Client: The target is a carboxypeptidase-like regulatory domain-containing protein from Ekhidna sp.

Target sequence: MRILTVLAVLFIGSALNQTADAQLLPTKLRVTVIDGLGNFVEGATVSIYENEADYRASENAVSTMTTDKKGRVTFKDVKPVSYYIEATFDGKNNNGEGVMTSELSEGKINKVNTVIE

Starting nanobody: QVQLVESGGGLVQAGGSLKVSCAASGRTILTYYMAWFRQAPGKEREFVSGIDVNGDTEYADSVKGRFTISRDNTKNTVSLQMDSLKPEDTAVYYCAAAGFYSGGVSGPEEYDYWGQGTQVTVSS

Here is the predicted structure of the unmutated complex.
Amino acid sequence: MRILTVLAVLFIGSALNQTADAQLLPTKLRVTVIDGLGNFVEGATVSIYENEADYRASENAVSTMTTDKKGRVTFKDVKPVSYYIEATFDGKNNNGEGVMTSELSEGKINKVNTVIE
Amino acid sequence: QVQLVESGGGLVQAGGSLKVSCAASGRTILTYYMAWFRQAPGKEREFVSGIDVNGDTEYADSVKGRFTISRDNTKNTVSLQMDSLKPEDTAVYYCAAAGFYSGGVSGPEEYDYWGQGTQVTVSS
């Protein structure tokens, strides 16, 4: 749900709640990958998809990254929409229990966690 | 899918303490943001407290300093210790789980799974 406020100094457009502010923040999605024992999984491949068909086919990923020592990746310039998440490591995956996020909050770091088994 | 069952509710005098617990089954809560909400008669369900997978906590202003949320991933439970209880804390307390969150976790629509609730009644 969006709250629209019209306050514009240098902004010309159709957004009702946009304010003239000093910055525009990118929308980010952080994914943390853990195993079935609760350990962070370094080196997991994480792909995100905008629709179910691409997710089920493992095709046309919006972006693909590899998790760091804390099991994390951050997708830095994503749309404020829902995503499907596929994570794989060492022959294991999050296996159709793939996380479909809610619509991402614009300009925030959106966080989700998944389990590889 | 996750099933959530609350327990530990009851009647307690003002100034007293009570601990409510939420047992999860079907799947581990390792990847879920876990929260407590409450609903008093005639009011909307409101956020009380939450805890993320890293153990970071949030509290509604009305309960800060009095309530403590905790999670035990080994027992697949989340608990809410409620101290210095007031009559205004009287409500049905609900456990909720979200597999996704954006830091604004106070909205009930963010949560995928809910328990049936446990009644907490604080008498004067």

Consultant: Every structure and effect we discuss is a prediction, with no binding measurements behind it.

Client: Numbering sequentially along each chain, the first variant is T31→L in the binder's CDR1. What does it do?

Consultant: The starting design has no reliable pose, so T31 has no contacts to describe. With leucine, predicted affinity is higher, and this variant becomes the parent sequence. L31 rests against target V115, which suggests that a larger nonpolar side chain gives the loop a hydrophobic foothold on that strand.

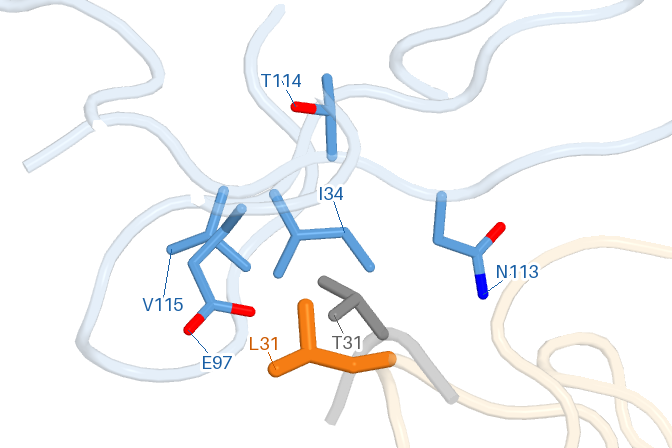
The binder's T31→L change, with the old side chain in gray, the new one in orange, and target I34, E97, N113, T114 and V115 in blue. Each close-up shows one of several predicted models, with close polar atoms joined by dashes; the text counts only contacts that most of the models share.

Client: What about V53→I in CDR2, where valine sits against target I34?

Consultant: Predicted affinity is lower, so valine stays. The isoleucine meets target T32 and N113 instead of I34. Its extra bulk may fit poorly here, leaving a nonpolar side chain against more polar neighbours.

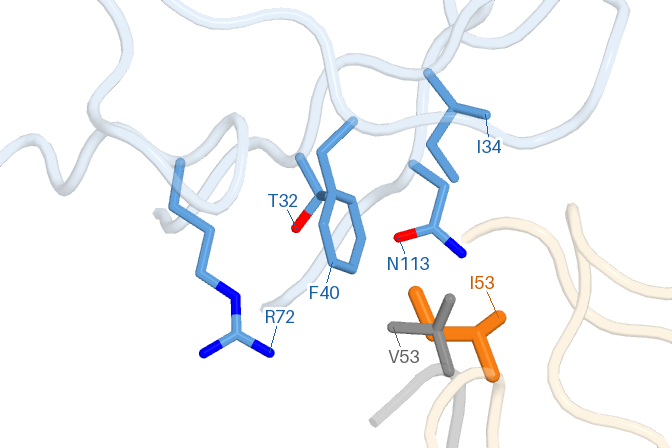
V53→I, shown with target T32, I34, F40, R72 and N113.

Client: In CDR3, binder S102 hydrogen-bonds to target S105 and touches target N110. How does S102→D fare?

Consultant: It lowers predicted affinity and is not kept. The variant cannot be placed with confidence. Possibly aspartate, which is charged and normally cannot donate a side-chain hydrogen bond, is a poor substitute for the serine hydroxyl.

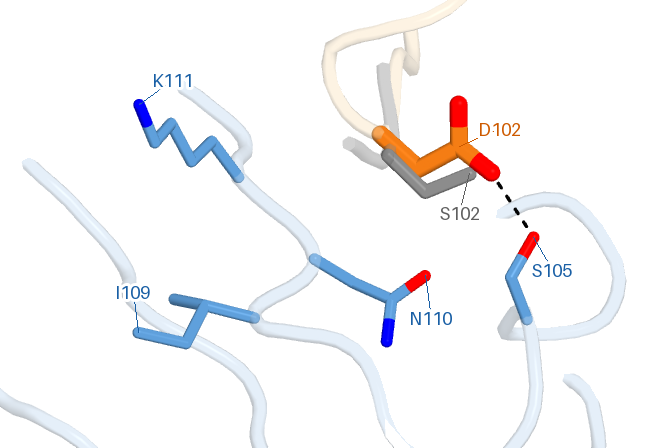
Binder S102→D, with target S105, I109, N110 and K111.

Client: And Y101→D, next door in CDR3?

Consultant: Y101 lies against target K111, and their backbones share a hydrogen bond. With aspartate, predicted affinity is far lower, so the parent sequence stands. No dependable pose emerges. A nearby lysine does not guarantee a salt bridge, and the cost of stripping water from a carboxylate may outweigh any attraction.

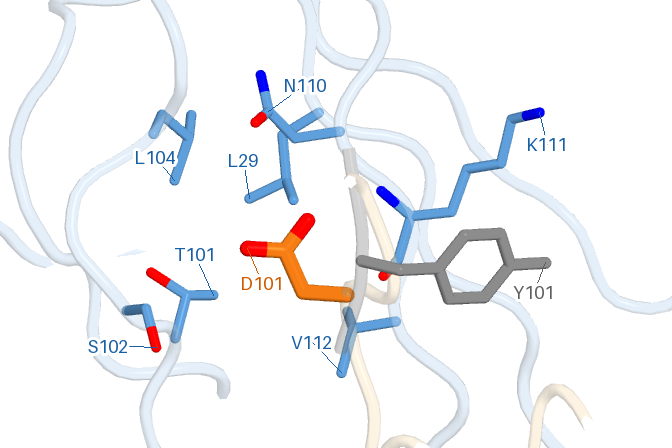
Y101→D laid onto the parent sequence's pose, with target residues including N110, K111 and V112.

Client: What if that same tyrosine beside target K111 becomes serine, Y101→S?

Consultant: Predicted affinity is lower than for the parent sequence, and the change is dropped. The binding geometry is again uncertain. Serine could in principle make the same backbone bond, so the side chain seems to matter, perhaps by supplying nonpolar bulk that shelters the bond.

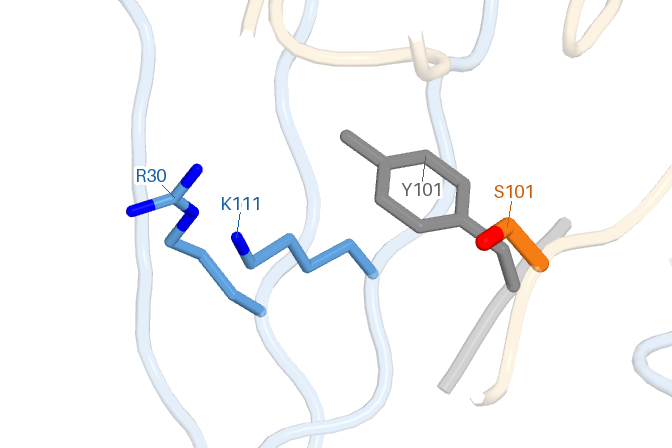
Y101→S beside target R30 and K111.

Client: Back in CDR1, L31 contacts target V115. What happens with L31→S?

Consultant: Serine gives lower predicted affinity, and leucine is retained. S31 only grazes target N113 and V115. It is probably too short and polar to cover the valine as leucine does.

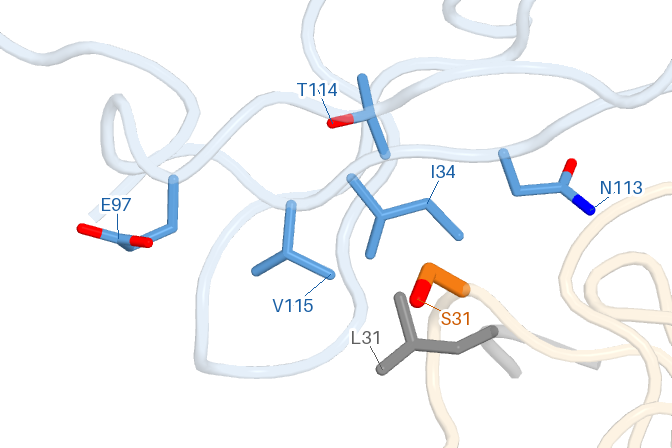
L31→S, with target I34, E97, N113, T114 and V115.

Client: How about Y101→E, replacing the ring that lies along target K111?

Consultant: Predicted affinity falls far below that of the parent sequence, which keeps its tyrosine. There is no trustworthy pose to inspect. Both acidic residues do worse than serine, which suggests that negative charge adds a penalty beyond the loss of the ring.

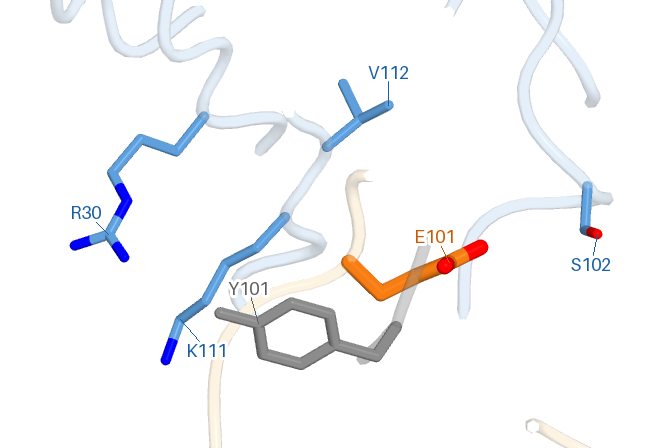
Y101→E superimposed on the parent sequence's pose, with target R30, S102, K111 and V112.

Client: Y32 in CDR1 just brushes target N113. What does Y32→W give?

Consultant: Lower predicted affinity, so Y32 remains. The variant has no well-defined placement. The larger indole may be hard to accommodate, but the contacts do not establish a cause.

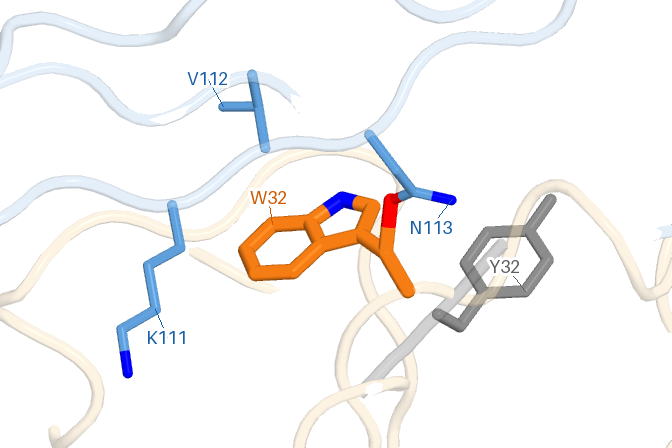
Y32→W near target K111, V112 and N113.

Client: What about R27→Y, also in CDR1?

Consultant: R27 leans on target E97 and forms a salt bridge with it. The tyrosine variant has lower predicted affinity and is set aside. Its pose is unresolved, though losing the charge pair is a plausible cost in this parent sequence.

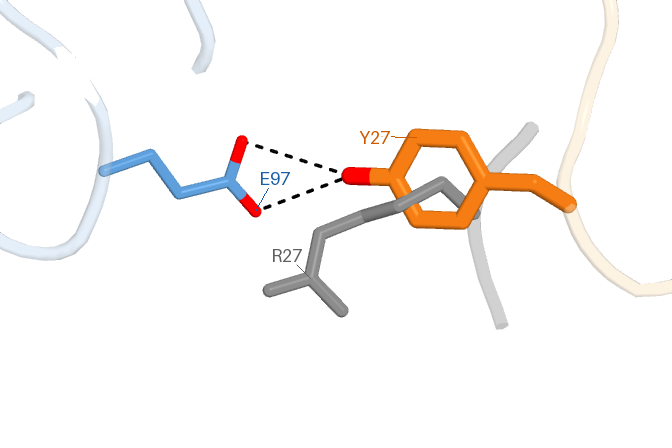
R27→Y, shown with target E97.

Client: Returning to binder S102, with its hydrogen bond to target S105 and contact with target N110, what does S102→Q do?

Consultant: Predicted affinity is about the same, and serine stays. The pose shifts, with glutamine touching target S102 and V112 and hydrogen-bonding to the backbone of target S102. Binder R27 moves its salt bridge from target E97 to E117, binder L31 gains contact with target G36, and binder N54 hydrogen-bonds to target T32. Meanwhile, binder F100 leaves target S102 and L104. The gains and losses may roughly cancel.

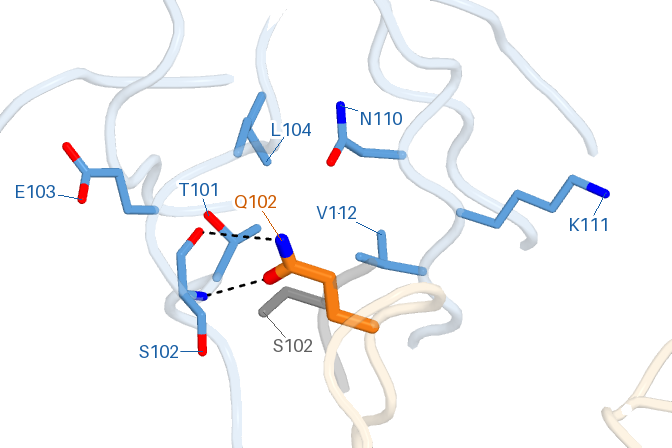
Binder S102→Q, with the old binder laid onto the new pose and target residues including S102, L104, N110 and V112.

Client: F100 in CDR3 nestles among target T101, S102, L104, N110 and V112. How does F100→N compare?

Consultant: Predicted affinity is far higher, and the change joins T31→L in the parent sequence. N100 hydrogen-bonds to target S102 and N110 while staying in contact with N110 and V112. The amide likely satisfies polar groups that a phenyl ring can only cover. Elsewhere, binder L30 gains contact with target V115, which may also help, and the salt bridge from binder R27 to target E97 disappears.

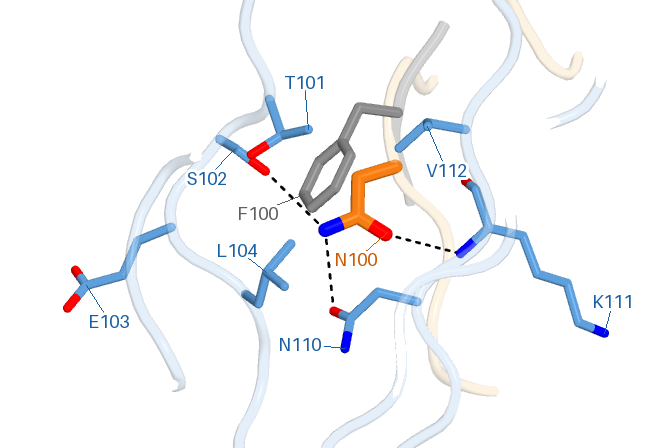
F100→N among target T101, S102, E103, L104, N110, K111 and V112.

Client: On that background, what does V53→Y do at the contact with target I34?

Consultant: It makes predicted affinity far lower, so V53 is kept. Tyrosine still touches target I34 and also reaches T32, F40 and N113. However, binder L30 loses target V115, and binder N100 loses its hydrogen bond to target N110. The ring seems to gain local contacts by pushing the binder out of position elsewhere.

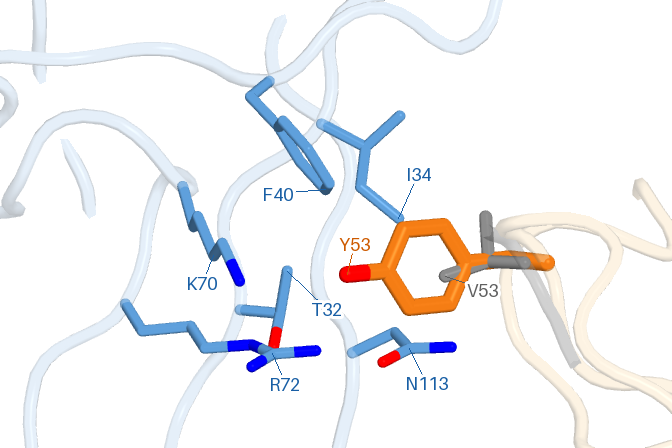
V53→Y, with target T32, I34, F40, K70, R72 and N113.

Client: Its CDR2 neighbour N54 rests on target F40. What about N54→F?

Consultant: Predicted affinity is essentially unchanged, and the parent sequence keeps asparagine. Phenylalanine contacts target T32 and I34 as well as F40. The contacts do not explain why this wider coverage brings no benefit.

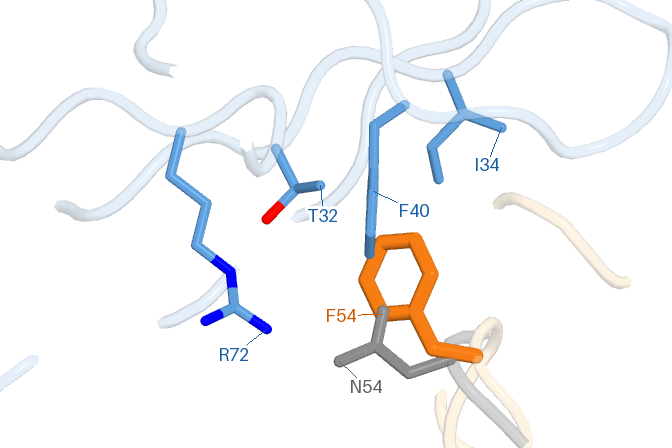
N54→F beside target T32, I34, F40 and R72.

Client: Binder Y101 still has its backbone bond and side-chain contact with target K111. What comes of Y101→F?

Consultant: About the same predicted affinity, so the change is not carried forward. F101 preserves both interactions with target K111, implying that the tyrosine hydroxyl contributes little.

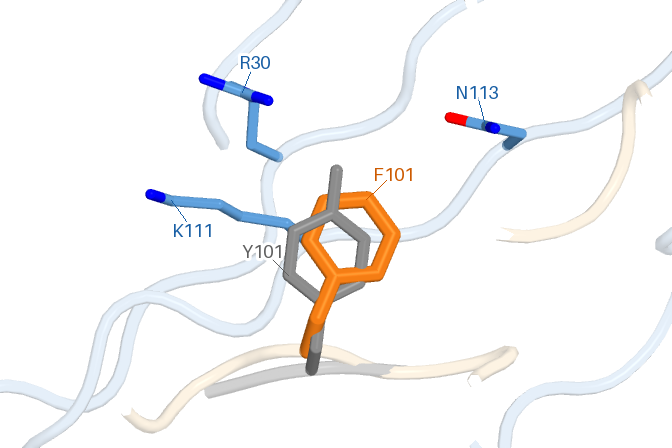
Y101→F, with target R30, K111 and N113.

Client: What if the CDR2 valine against target I34 becomes methionine, V53→M?

Consultant: Predicted affinity is far lower, and the parent sequence keeps V53. Methionine leaves target I34 for T32 and N113. Binder L30 loses contact with target G36 and V115, while binder N100 gains contact with target S102 but gives up its hydrogen bond to target N110. Even a flexible side chain, if larger than valine, appears to unsettle the other two loops.

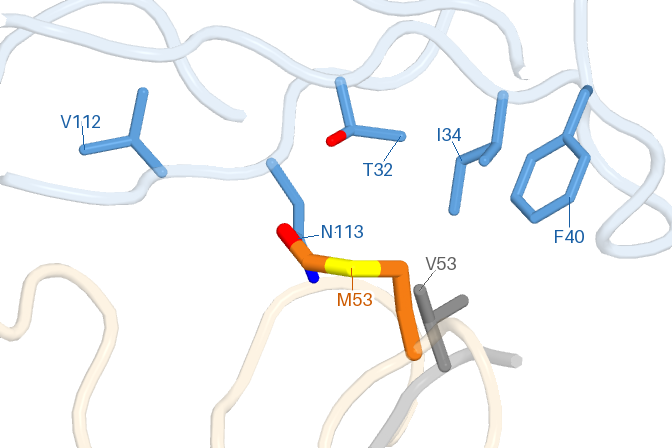
V53→M, with target T32, I34, F40, V112 and N113.

Client: And Y101→I, where tyrosine lies along target K111 and shares a backbone hydrogen bond with it?

Consultant: Predicted affinity is higher, and isoleucine enters the parent sequence. The backbone hydrogen bond survives while the side-chain contact is lost, so contacts alone do not account for the gain. One possibility is that isoleucine, nonpolar and beta-branched, favors the extended backbone shape that pairs with the target strand.

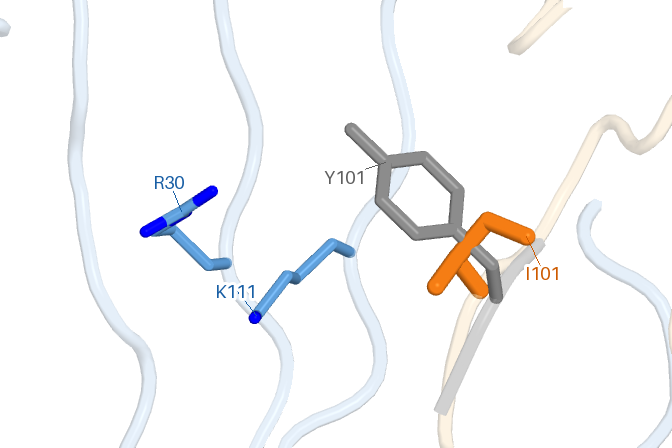
Y101→I next to target R30 and K111.

Client: Binder L31 now sits against target T114 and V115. What happens with L31→T, which restores the starting residue?

Consultant: Predicted affinity is far lower, and leucine stays. Even with N100 and I101 present, the binder has no convincing pose. Threonine probably lacks the nonpolar reach to hold CDR1 against this strand.

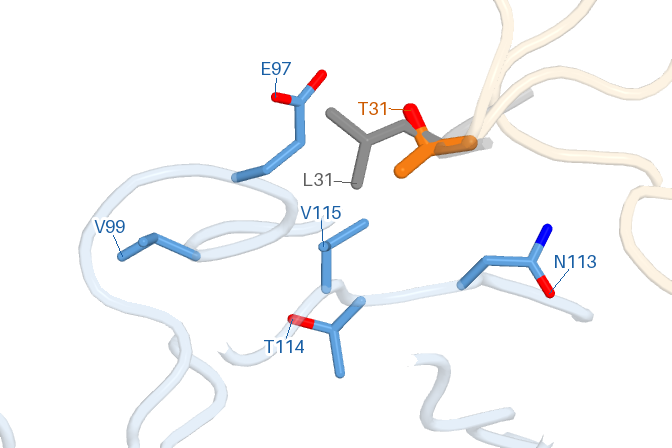
L31→T, with target E97, V99, N113, T114 and V115.

Client: How does L31→F fare against the same target pair, T114 and V115?

Consultant: This variant has far lower predicted affinity, leaving the parent sequence as it is. It cannot be positioned reliably. Hydrophobicity alone appears insufficient, and a rigid, flat ring may not fit where leucine does.

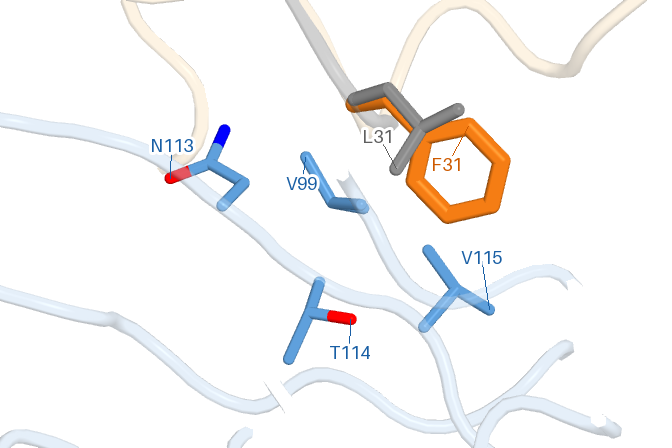
L31→F overlaid on the parent sequence's pose, with target V99, N113, T114 and V115.

Client: Which design is best overall?

Consultant: The one carrying T31→L, F100→N and Y101→I. Its predicted affinity is far higher than the starting design's, and its interface is modelled with confidence.

Final sequence: QVQLVESGGGLVQAGGSLKVSCAASGRTILLYYMAWFRQAPGKEREFVSGIDVNGDTEYADSVKGRFTISRDNTKNTVSLQMDSLKPEDTAVYYCAAAGNISGGVSGPEEYDYWGQGTQVTVSS

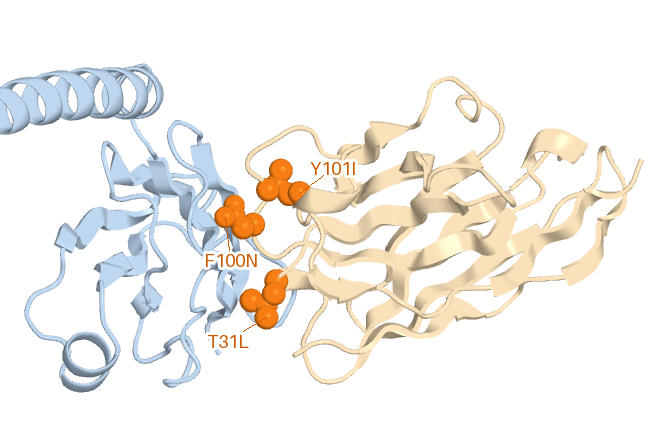
The whole final complex, with the target in pale blue, the binder in pale orange, and the side chains that differ from the start as orange spheres.

Client: So what does this target want from a binder?

Consultant: The predictions favor a binder that follows the target strand from N110 to V115, with hydrogen bonds at one end and nonpolar contacts at the other. In CDR1, L31 covers target T114 and V115, and leucine is preferred over serine, threonine and phenylalanine. Binder L30 touches target I34, G36, G38 and V115, and its backbone hydrogen-bonds to target N113, although no variant tests that position.

In CDR3, they favor a small polar amide over a phenyl ring at position 100, where asparagine hydrogen-bonds to target S102, N110 and the backbone of K111. Binder position 101 pairs backbone to backbone with target K111 and does best with isoleucine, followed by tyrosine or phenylalanine. Binder S102 hydrogen-bonds to target S105 and touches target K108 and N110, with neutral glutamine tolerated on an earlier background. In CDR2, a compact valine at 53 suits target I34, while position 54 accepts asparagine or phenylalanine against target F40.

The predictions disfavor acidic residues or serine at binder position 101, aspartate at 102, and each larger side chain tried at 53. Tryptophan at 32 and tyrosine at 27 also lower predicted affinity on the earlier background. Overall, the predictions reward a side chain whose size and polarity match its site more than one that simply touches more of the target.